# Side-chain replacements in a nanobody against a Sphingosinicella phasin

The target is a phasin protein from Sphingosinicella: MKDQTEFYQERIAAAQRAITEAVLMNVRKQAILARDRWIELARQHTHNLLEGEKVRTAKLARDAERELAAAAFGS

The starting nanobody, numbered sequentially rather than by an antibody scheme: DVQLQASGGGSVQAGGSLRLSCVASQNISDVAPVGWYRQVPGSQRERVALIIVDGILYAGSVEGRFTISRDNAKNSIYLQMNNLKPEDSAVYYCRAWIDDSYWGQGTQVTVSS

Modelled complex:
């Protein structure tokens, strides 16, 4: 899975800038919704990164176990 | 708008420690993402440590040796670097996301074997 952590932080910051710069209330409300959407996407992305790390770690543990067993059994 | 001033770099022997500091010119929200990146000549900047709302991310090569922290009362971001290795030599940049992404000017870390 591609790590896009900085991309999401850039999107959140841009939405925050839009909130700060908005003069009309309806524009500000739309900017808040956009920021909150990006925050949720960033949280999902971070969750997916961490789940992927658990899978890789488990695979490495299984591979190391097989290597150890092979060494103990082989010549 | 926001200026980040990095300091604390220097030369140290392998196994040594350094603490980097980064001071912002104005208050940074205690929930604003902040981080440290590093760059060797000819390469892109790489993430070293990052505080985000969901926690702290470290590069695998520094986990267990480096600690990022922040002191909001002092507008400061820190990187404690322990058990330094020659491959940690780089220019280190602090970064913060507020209404844009802001970078510090960099501070050189040189680790001799």
């Amino acid at each position: 899975m591609k790590d896009q952590t900085e991309f999401y932080q850039e999107r959140i910051a841009a939405a925050q800038r839009a909130i700060t710069e908005a003069v009309l209330m309806n524009v500000r409300k739309q900017a808040i919704l956009a920021r909150d959407r990006w925050i949720e996407l960033a949280r999902q992305h971070t969750h997916n990164l961490l789940e992927g790390e658990k899978v890789r770690t488990a695979k490495l543990a299984r591979d190391a176990e097989r290597e150890l067993a092979a060494a103990a059994f082989g010549s | 708008d926001v200026q980040l001033q990095a300091s604390g770099g220097g030369s140290v022997q392998a196994g040594g420690s350094l603490r980097l500091s980064c001071v912002a010119s104005q208050n940074i929200s205690d929930v604003a993402p902040v981080g440290w990146y590093r760059q060797v000549p000819g390469s892109q900047r790489e993430r070293v440590a990052l505080i985000i709302v969901d926690g702290i991310l470290y590069a695998g090569s520094v986990e267990g040796r480096f600690t990022i922290s922040r002191d909001n009362a002092k507008n400061s971001i820190y990187l404690q670097m322990n058990n330094l290795k020659p491959e940690d030599s780089a220019v280190y940049y602090c970064r913060a996301w507020i209404d844009d992404s802001y970078w510090g000017q960099g501070t050189q870390v040189t680790v001799s074997s």

All structures and binding effects here, however believable, are computed predictions rather than measurements.

## 1. p.Leu57Gln

Leu57, in the binder's CDR2, rests against target Thr5. When binding is modelled for this variant, the result is a large loss relative to the starting design.

No reliable pose emerges, so there are no new contacts to inspect. Glutamine's polar amide may be a poor substitute for a hydrocarbon side chain here.

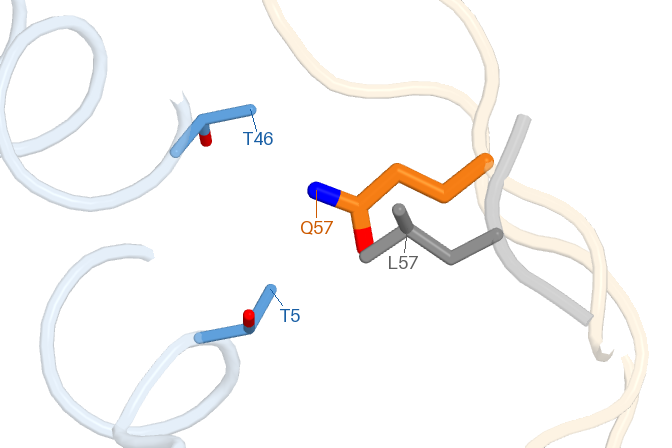
p.Leu57Gln near target Thr5 and Thr46, with the old side chain gray, the new one orange and target residues blue. Only one of the repeated predictions is pictured each time, with dashes for its possible hydrogen bonds; some don't hold up in repeat predictions, and the text doesn't count them.

## 2. p.Asp99Leu

Binder Asp99, in CDR3, lies against target Arg17 and forms a backbone hydrogen bond with it. There is reason to expect that leucine makes binding weaker than in the starting design.

The hydrogen bond survives, but the packing on Arg17 goes, as does binder Trp97's contact with target Ala13. A greasy side chain probably suits this charged neighborhood less well.

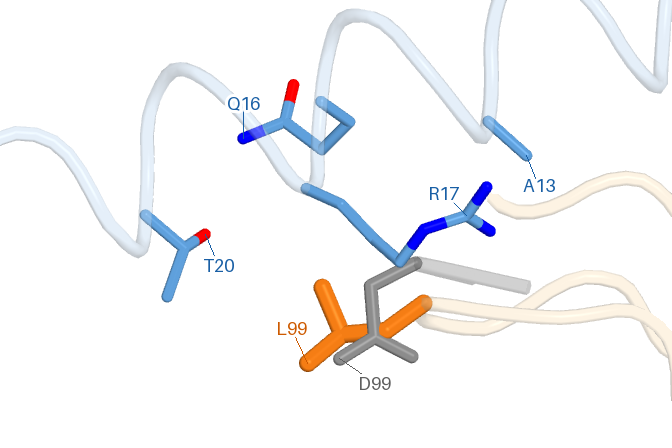
p.Asp99Leu with target Ala13, Gln16, Arg17 and Thr20.

## 3. p.Leu57Asp

The change puts an acid in place of the CDR2 leucine that touches target Thr5. The predicted hold on the target is far looser than the starting design's.

Again the complex cannot be placed with confidence. Both a neutral polar group and a charged one now fare badly, suggesting that position 57 needs nonpolar bulk.

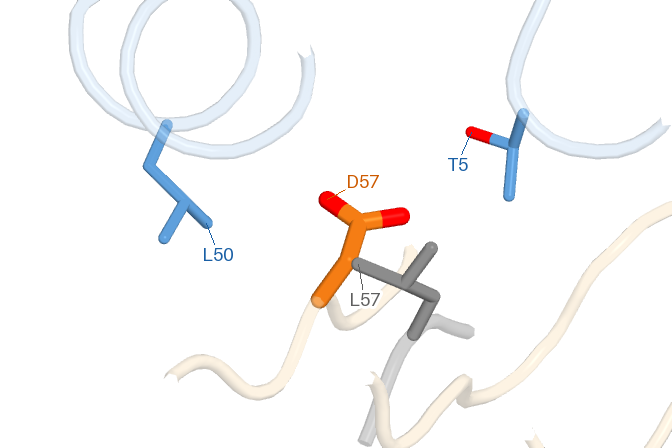
p.Leu57Asp with target Thr5 and Leu50.

## 4. p.Arg95Trp

Arg95, at the base of the binder's CDR3, forms a salt bridge with target Glu10. Modelled binding shows a large loss against the starting design.

The variant has no dependable pose. Tryptophan removes a positive charge near an acidic patch and adds a rigid ring system, and either could be responsible.

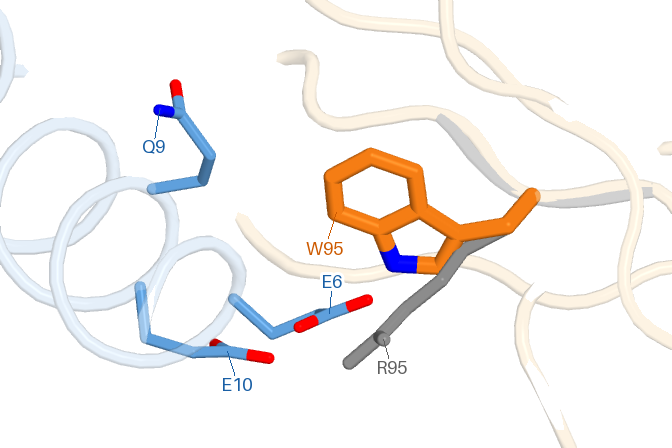
p.Arg95Trp, laid onto the earlier design's pose, with target Glu6, Gln9 and Glu10.

## 5. p.Ser101Asp

Binder Ser101, in CDR3, only grazes target Glu10. Aspartate is expected to make binding much weaker than in the starting design.

No trustworthy pose is found, and the serine's slight contact does not explain so large an effect.

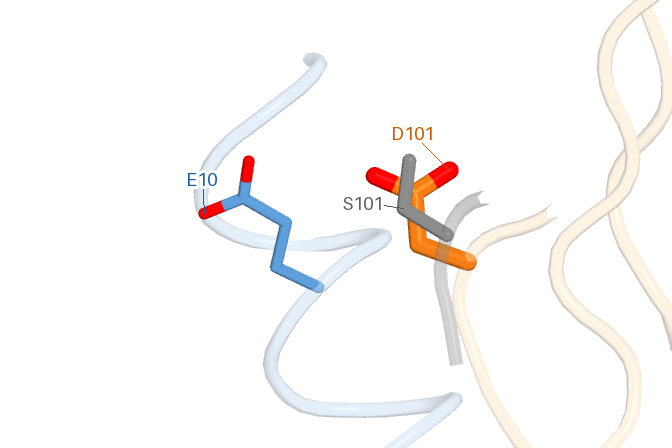
p.Ser101Asp with target Glu10.

## 6. p.Pro33Ser

This replacement is in the binder's CDR1, where Pro33 sits against target Gln9. The predicted hold is tighter than the starting design's, making this the best design so far.

Ser33 keeps the packing and adds a hydrogen bond to Gln9, while binder Leu57 picks up target Leu50. The likely advantage is that serine can pair with glutamine's amide, which proline's hydrocarbon ring cannot. The replacement is carried forward.

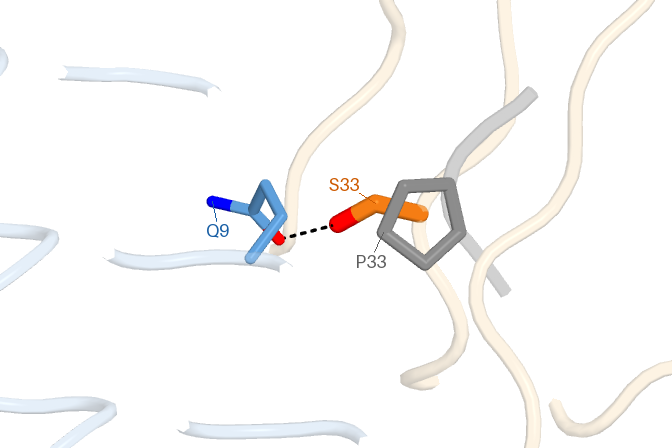
p.Pro33Ser with target Gln9.

## 7. p.Asp99Thr

Binder Asp99 still has its packing and backbone hydrogen bond with target Arg17. Modelling threonine here gives parity with the best design so far, so aspartate stays.

Thr99 preserves both interactions and also reaches target Gln16. Elsewhere, binder Leu57 leaves target Leu50, and target Glu10 loses both its hydrogen bond to binder Trp97 and its unfavorable closeness to binder Asp100. These shifts may cancel, and a negative charge at 99 appears dispensable.

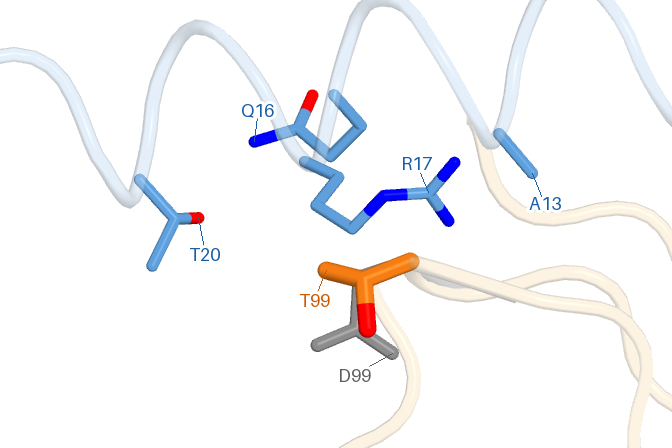
p.Asp99Thr with target Ala13, Gln16, Arg17 and Thr20.

## 8. p.Leu50Pro

The binder's own Leu50, in CDR2, just brushes target Thr5. Proline is predicted to bind much more weakly than the best design so far.

Pro50 makes no lasting contact. Binder Ile52 meets target Thr5, and binder Arg95 switches its salt bridge from target Glu10 to Glu6. Binder Arg47 loses its bridge to Glu6, and binder Trp97 its hydrogen bond to Glu10. Leucine may matter mainly for holding its neighbors in place.

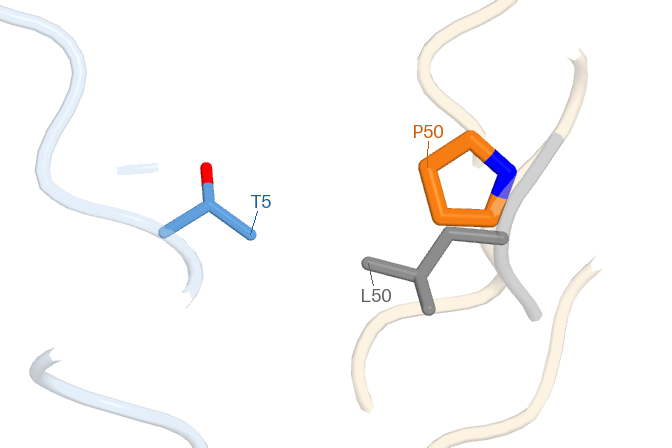
p.Leu50Pro with target Thr5.

## 9. p.Val53Leu

The change lengthens binder Val53, a CDR2 residue in marginal contact with target Arg43. The computed hold is neither tighter nor looser than that of the best design so far, which stands.

Leu53 skims target Ile39 instead. Trading one glancing contact for another probably buries little extra surface.

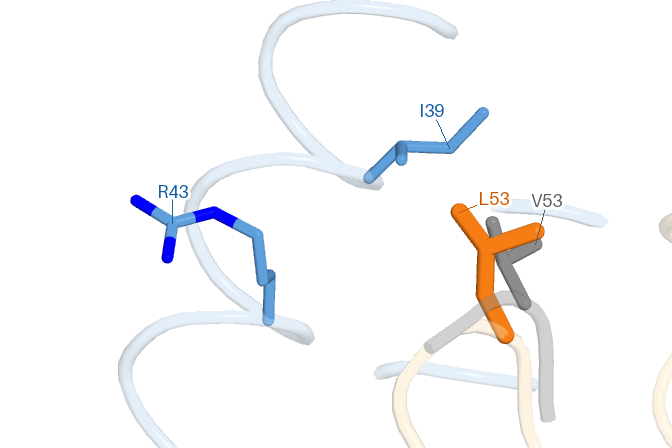
p.Val53Leu with target Ile39 and Arg43.

## 10. p.Ser101Asn

Binder Ser101 sits at the fringe of target Glu10. Predicted binding with asparagine is on a par with the best design so far, and serine is retained.

Asn101 has no persistent target contact, so the serine's light touch seems to contribute little.

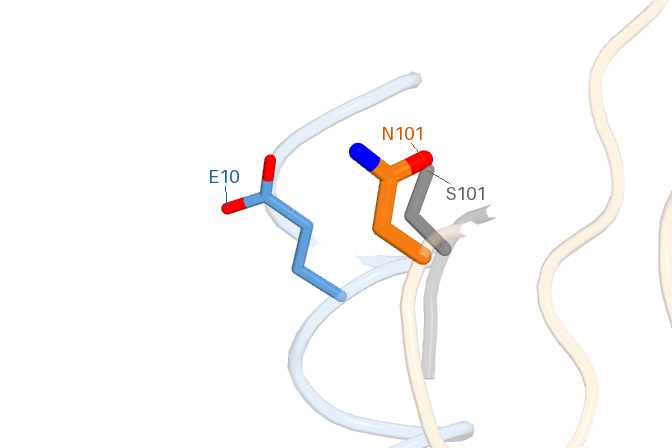
p.Ser101Asn with target Glu10.

## 11. p.Asp100Arg

Binder Asp100, in CDR3, lies close to the like charge of target Glu10. Reversing its charge is expected to leave binding about level with the best design so far, which is kept.

Arg100 forms no bridge to Glu10 and only grazes target Ala13 and Arg17. It may simply exchange one like-charged neighbor for another.

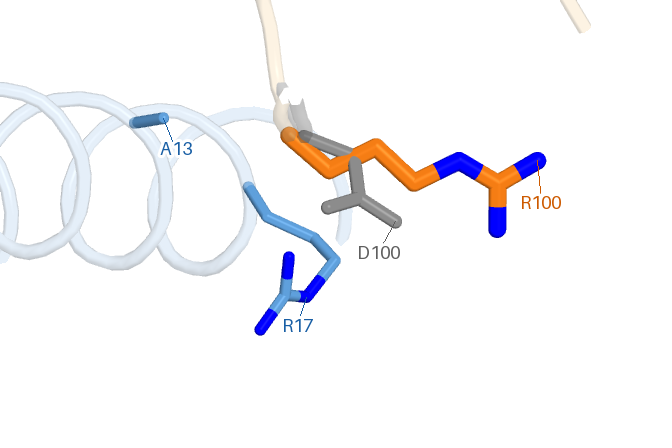
p.Asp100Arg with target Ala13 and Arg17.

## 12. p.Asp99Ile

Isoleucine replaces the binder aspartate that packs and hydrogen-bonds with target Arg17. The predicted hold is far looser than in the best design so far.

Ile99 touches Arg17 but lacks the backbone hydrogen bond, and binder Ile52 loses target Thr46. Threonine also branches at its first side-chain carbon and is tolerated, so greater bulk or lost polarity is a likelier cause than branching.

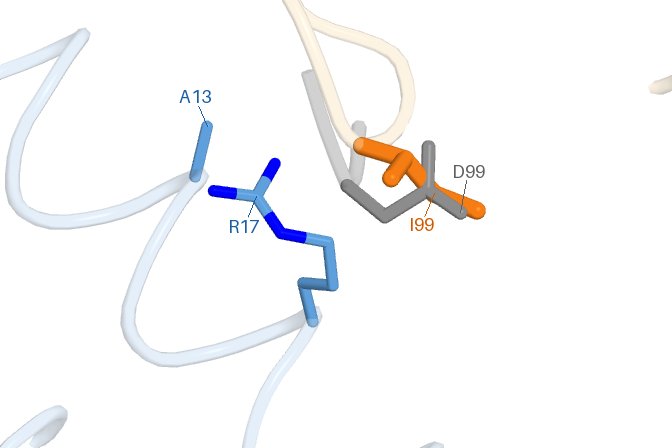
p.Asp99Ile with target Ala13 and Arg17.

## 13. p.Leu50Tyr

Binder Leu50 makes only faint contact with target Thr5. With tyrosine, modelled binding shows a large loss relative to the best design so far.

Tyr50 hydrogen-bonds to target Asp3 and Thr5 and packs against Thr5. Binder Val31 gains target Ile39, and binder Ile52 gains target Thr5 and Gln9. However, binder Ser33 loses its hydrogen bond to Gln9, while target Glu6 loses its packing with binder Tyr37 and its bridge to binder Arg47. As with proline, disruption around Glu6 seems to outweigh the additions.

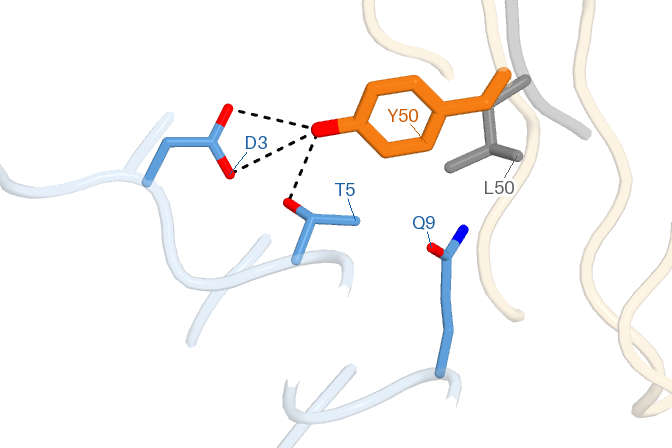
p.Leu50Tyr with target Asp3, Thr5 and Gln9.

## 14. p.Ser101Glu

Binder Ser101 is barely within reach of target Glu10. Glutamate is expected to bind about as well as the best design so far, and is not carried forward.

Glu101 has no stable contact, and binder Leu57 gains target Thr46. Target Glu10 loses its bridge to binder Arg95, its hydrogen bond to binder Trp97 and its repulsive proximity to binder Asp100. Charge alone therefore seems unable to explain aspartate's result at 101, although that variant lacked Ser33.

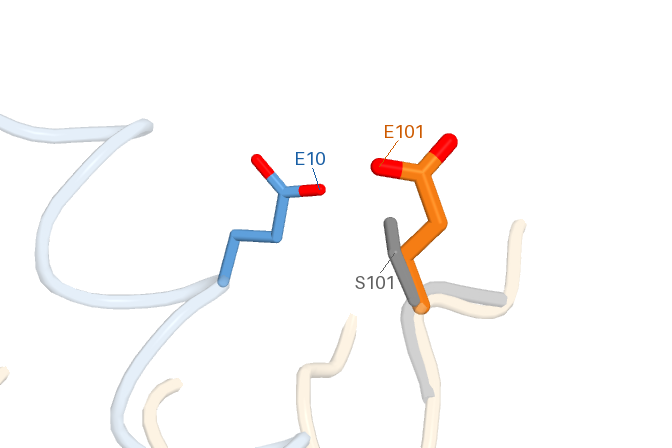
p.Ser101Glu with target Glu10.

## 15. p.Gly55Leu

This replacement adds a side chain at binder Gly55, a CDR2 position with no consistent target contact. The predicted hold is tighter than in the best design so far, and the replacement is carried forward alongside Ser33.

Leu55 nestles against target Arg43, Thr46 and His47. Binder Val31 gains target Ile39, while binder Leu57 gives up target Leu50. Those three residues span one helical turn, and leucine probably helps by covering their nonpolar portions.

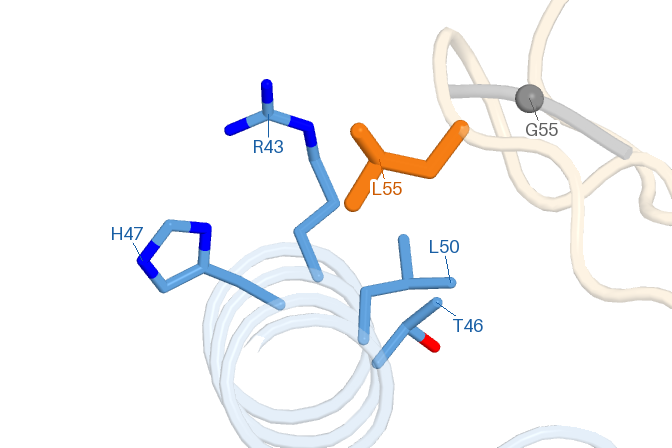
p.Gly55Leu with target Arg43, Thr46, His47 and Leu50.

## 16. p.Trp97His

Binder Trp97, in CDR3, spreads across target Glu6, Gln9, Glu10 and Ala13. Modelling histidine here gives a large loss against the best design so far.

His97 makes only a hydrogen bond to Glu10, and the pose shifts. Binder Ala32, Arg47 and Leu50 meet target Ala13, Thr5 and Gln9, respectively. The binder's Arg47 bridge to Glu6 goes, along with its Val31 contact on Ile39 and Ile52 contact on Thr46. The smaller ring probably cannot cover two helical turns as tryptophan does.

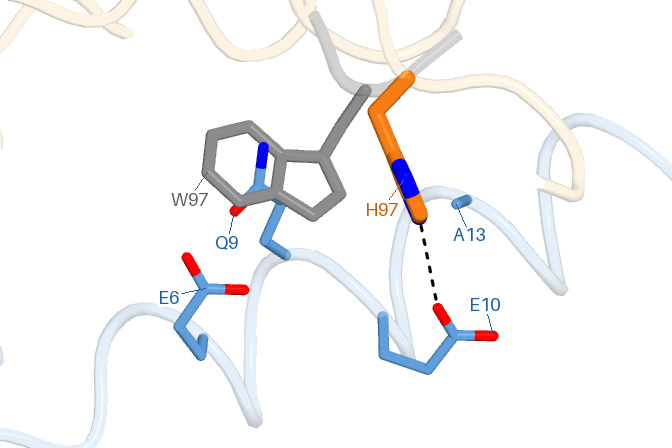
p.Trp97His with target Glu6, Gln9, Glu10 and Ala13.

## 17. p.Arg95Tyr

In the best design so far, binder Arg95 only lightly touches target Glu6 and Glu10. Tyrosine is predicted to make binding much weaker.

Tyr95 hydrogen-bonds to target Gln9, and the binder settles differently. Its Val53, Leu55 and Leu57 reach target Ile39, Ala42 and Thr46, respectively, while its Val31 leaves Ile39. Target Glu6 loses its bonds to binder Tyr37 and Arg47. With the Glu10 bridge already absent, aromatic bulk or the loss of general positive charge could explain both this result and tryptophan's.

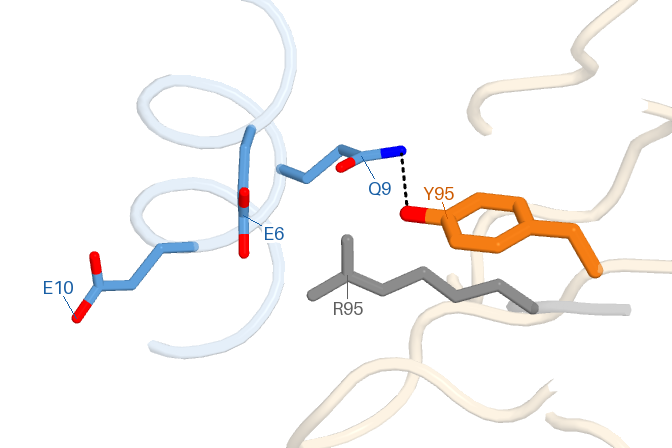
p.Arg95Tyr with target Glu6, Gln9 and Glu10.

## 18. p.Asp99Val

Valine replaces binder Asp99, which touches target Arg17 and shares a backbone hydrogen bond with it. The computed hold is looser than in the best design so far.

Val99 rests on target Gln16 and Arg17 without the hydrogen bond. Valine is shaped much like threonine, so polarity seems to matter. All three hydrocarbon replacements lose either the bond or the packing on Arg17, whereas threonine keeps both.

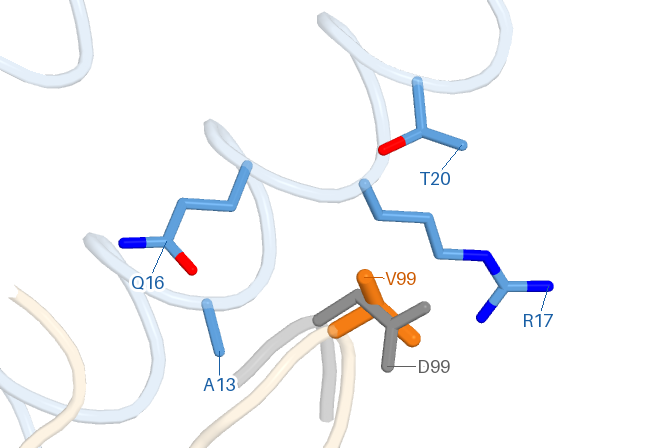
p.Asp99Val with target Ala13, Gln16, Arg17 and Thr20.

## The resulting design and what the target favors

The best design overall is p.Pro33Ser+p.Gly55Leu. It is predicted to bind far better than the start, with moderate confidence in the modelled interface.

Its sequence: DVQLQASGGGSVQAGGSLRLSCVASQNISDVASVGWYRQVPGSQRERVALIIVDLILYAGSVEGRFTISRDNAKNSIYLQMNNLKPEDSAVYYCRAWIDDSYWGQGTQVTVSS

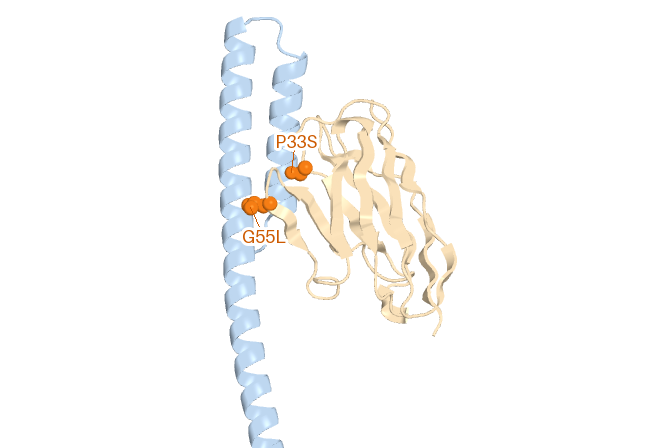
The whole final complex, with the target pale blue, the binder pale orange and the side chains that differ from the start as orange spheres.

Along the target's N-terminal stretch, the predictions favor a broad aromatic at binder position 97, covering Glu6, Gln9, Glu10 and Ala13, and a small hydrogen-bonding residue at 33, facing Gln9. Binder position 99 suits a compact polar residue that preserves both packing and the backbone bond with target Arg17.

Two framework residues also take part, though neither is replaced here. Binder Tyr37 hydrogen-bonds to target Glu6, and binder Arg47 bridges target Asp3 and Glu6 and hydrogen-bonds to Thr5. Each variant seen to lose the Arg47 bridge to Glu6 has much weaker predicted binding.

Farther along the target, the models favor hydrophobic cover from binder Leu55 over Arg43, Thr46 and His47. Binder Val31 on Ile39, Ile52 on Thr46 and a salt bridge from Asp54 to Arg43 complete that patch. Binder Glu63 remains near the like-charged target Glu53, with untested consequences.

Within the binder, the predictions favor keeping leucine at 50 and 57 and arginine at 95, even where direct contact is slight. They argue against proline or tyrosine at 50, polar residues at 57, aromatics at 95, a smaller ring at 97, hydrocarbon side chains at 99 and, for unclear reasons, aspartate at 101. The other replacements tried at 53, 100 and 101 make little predicted difference.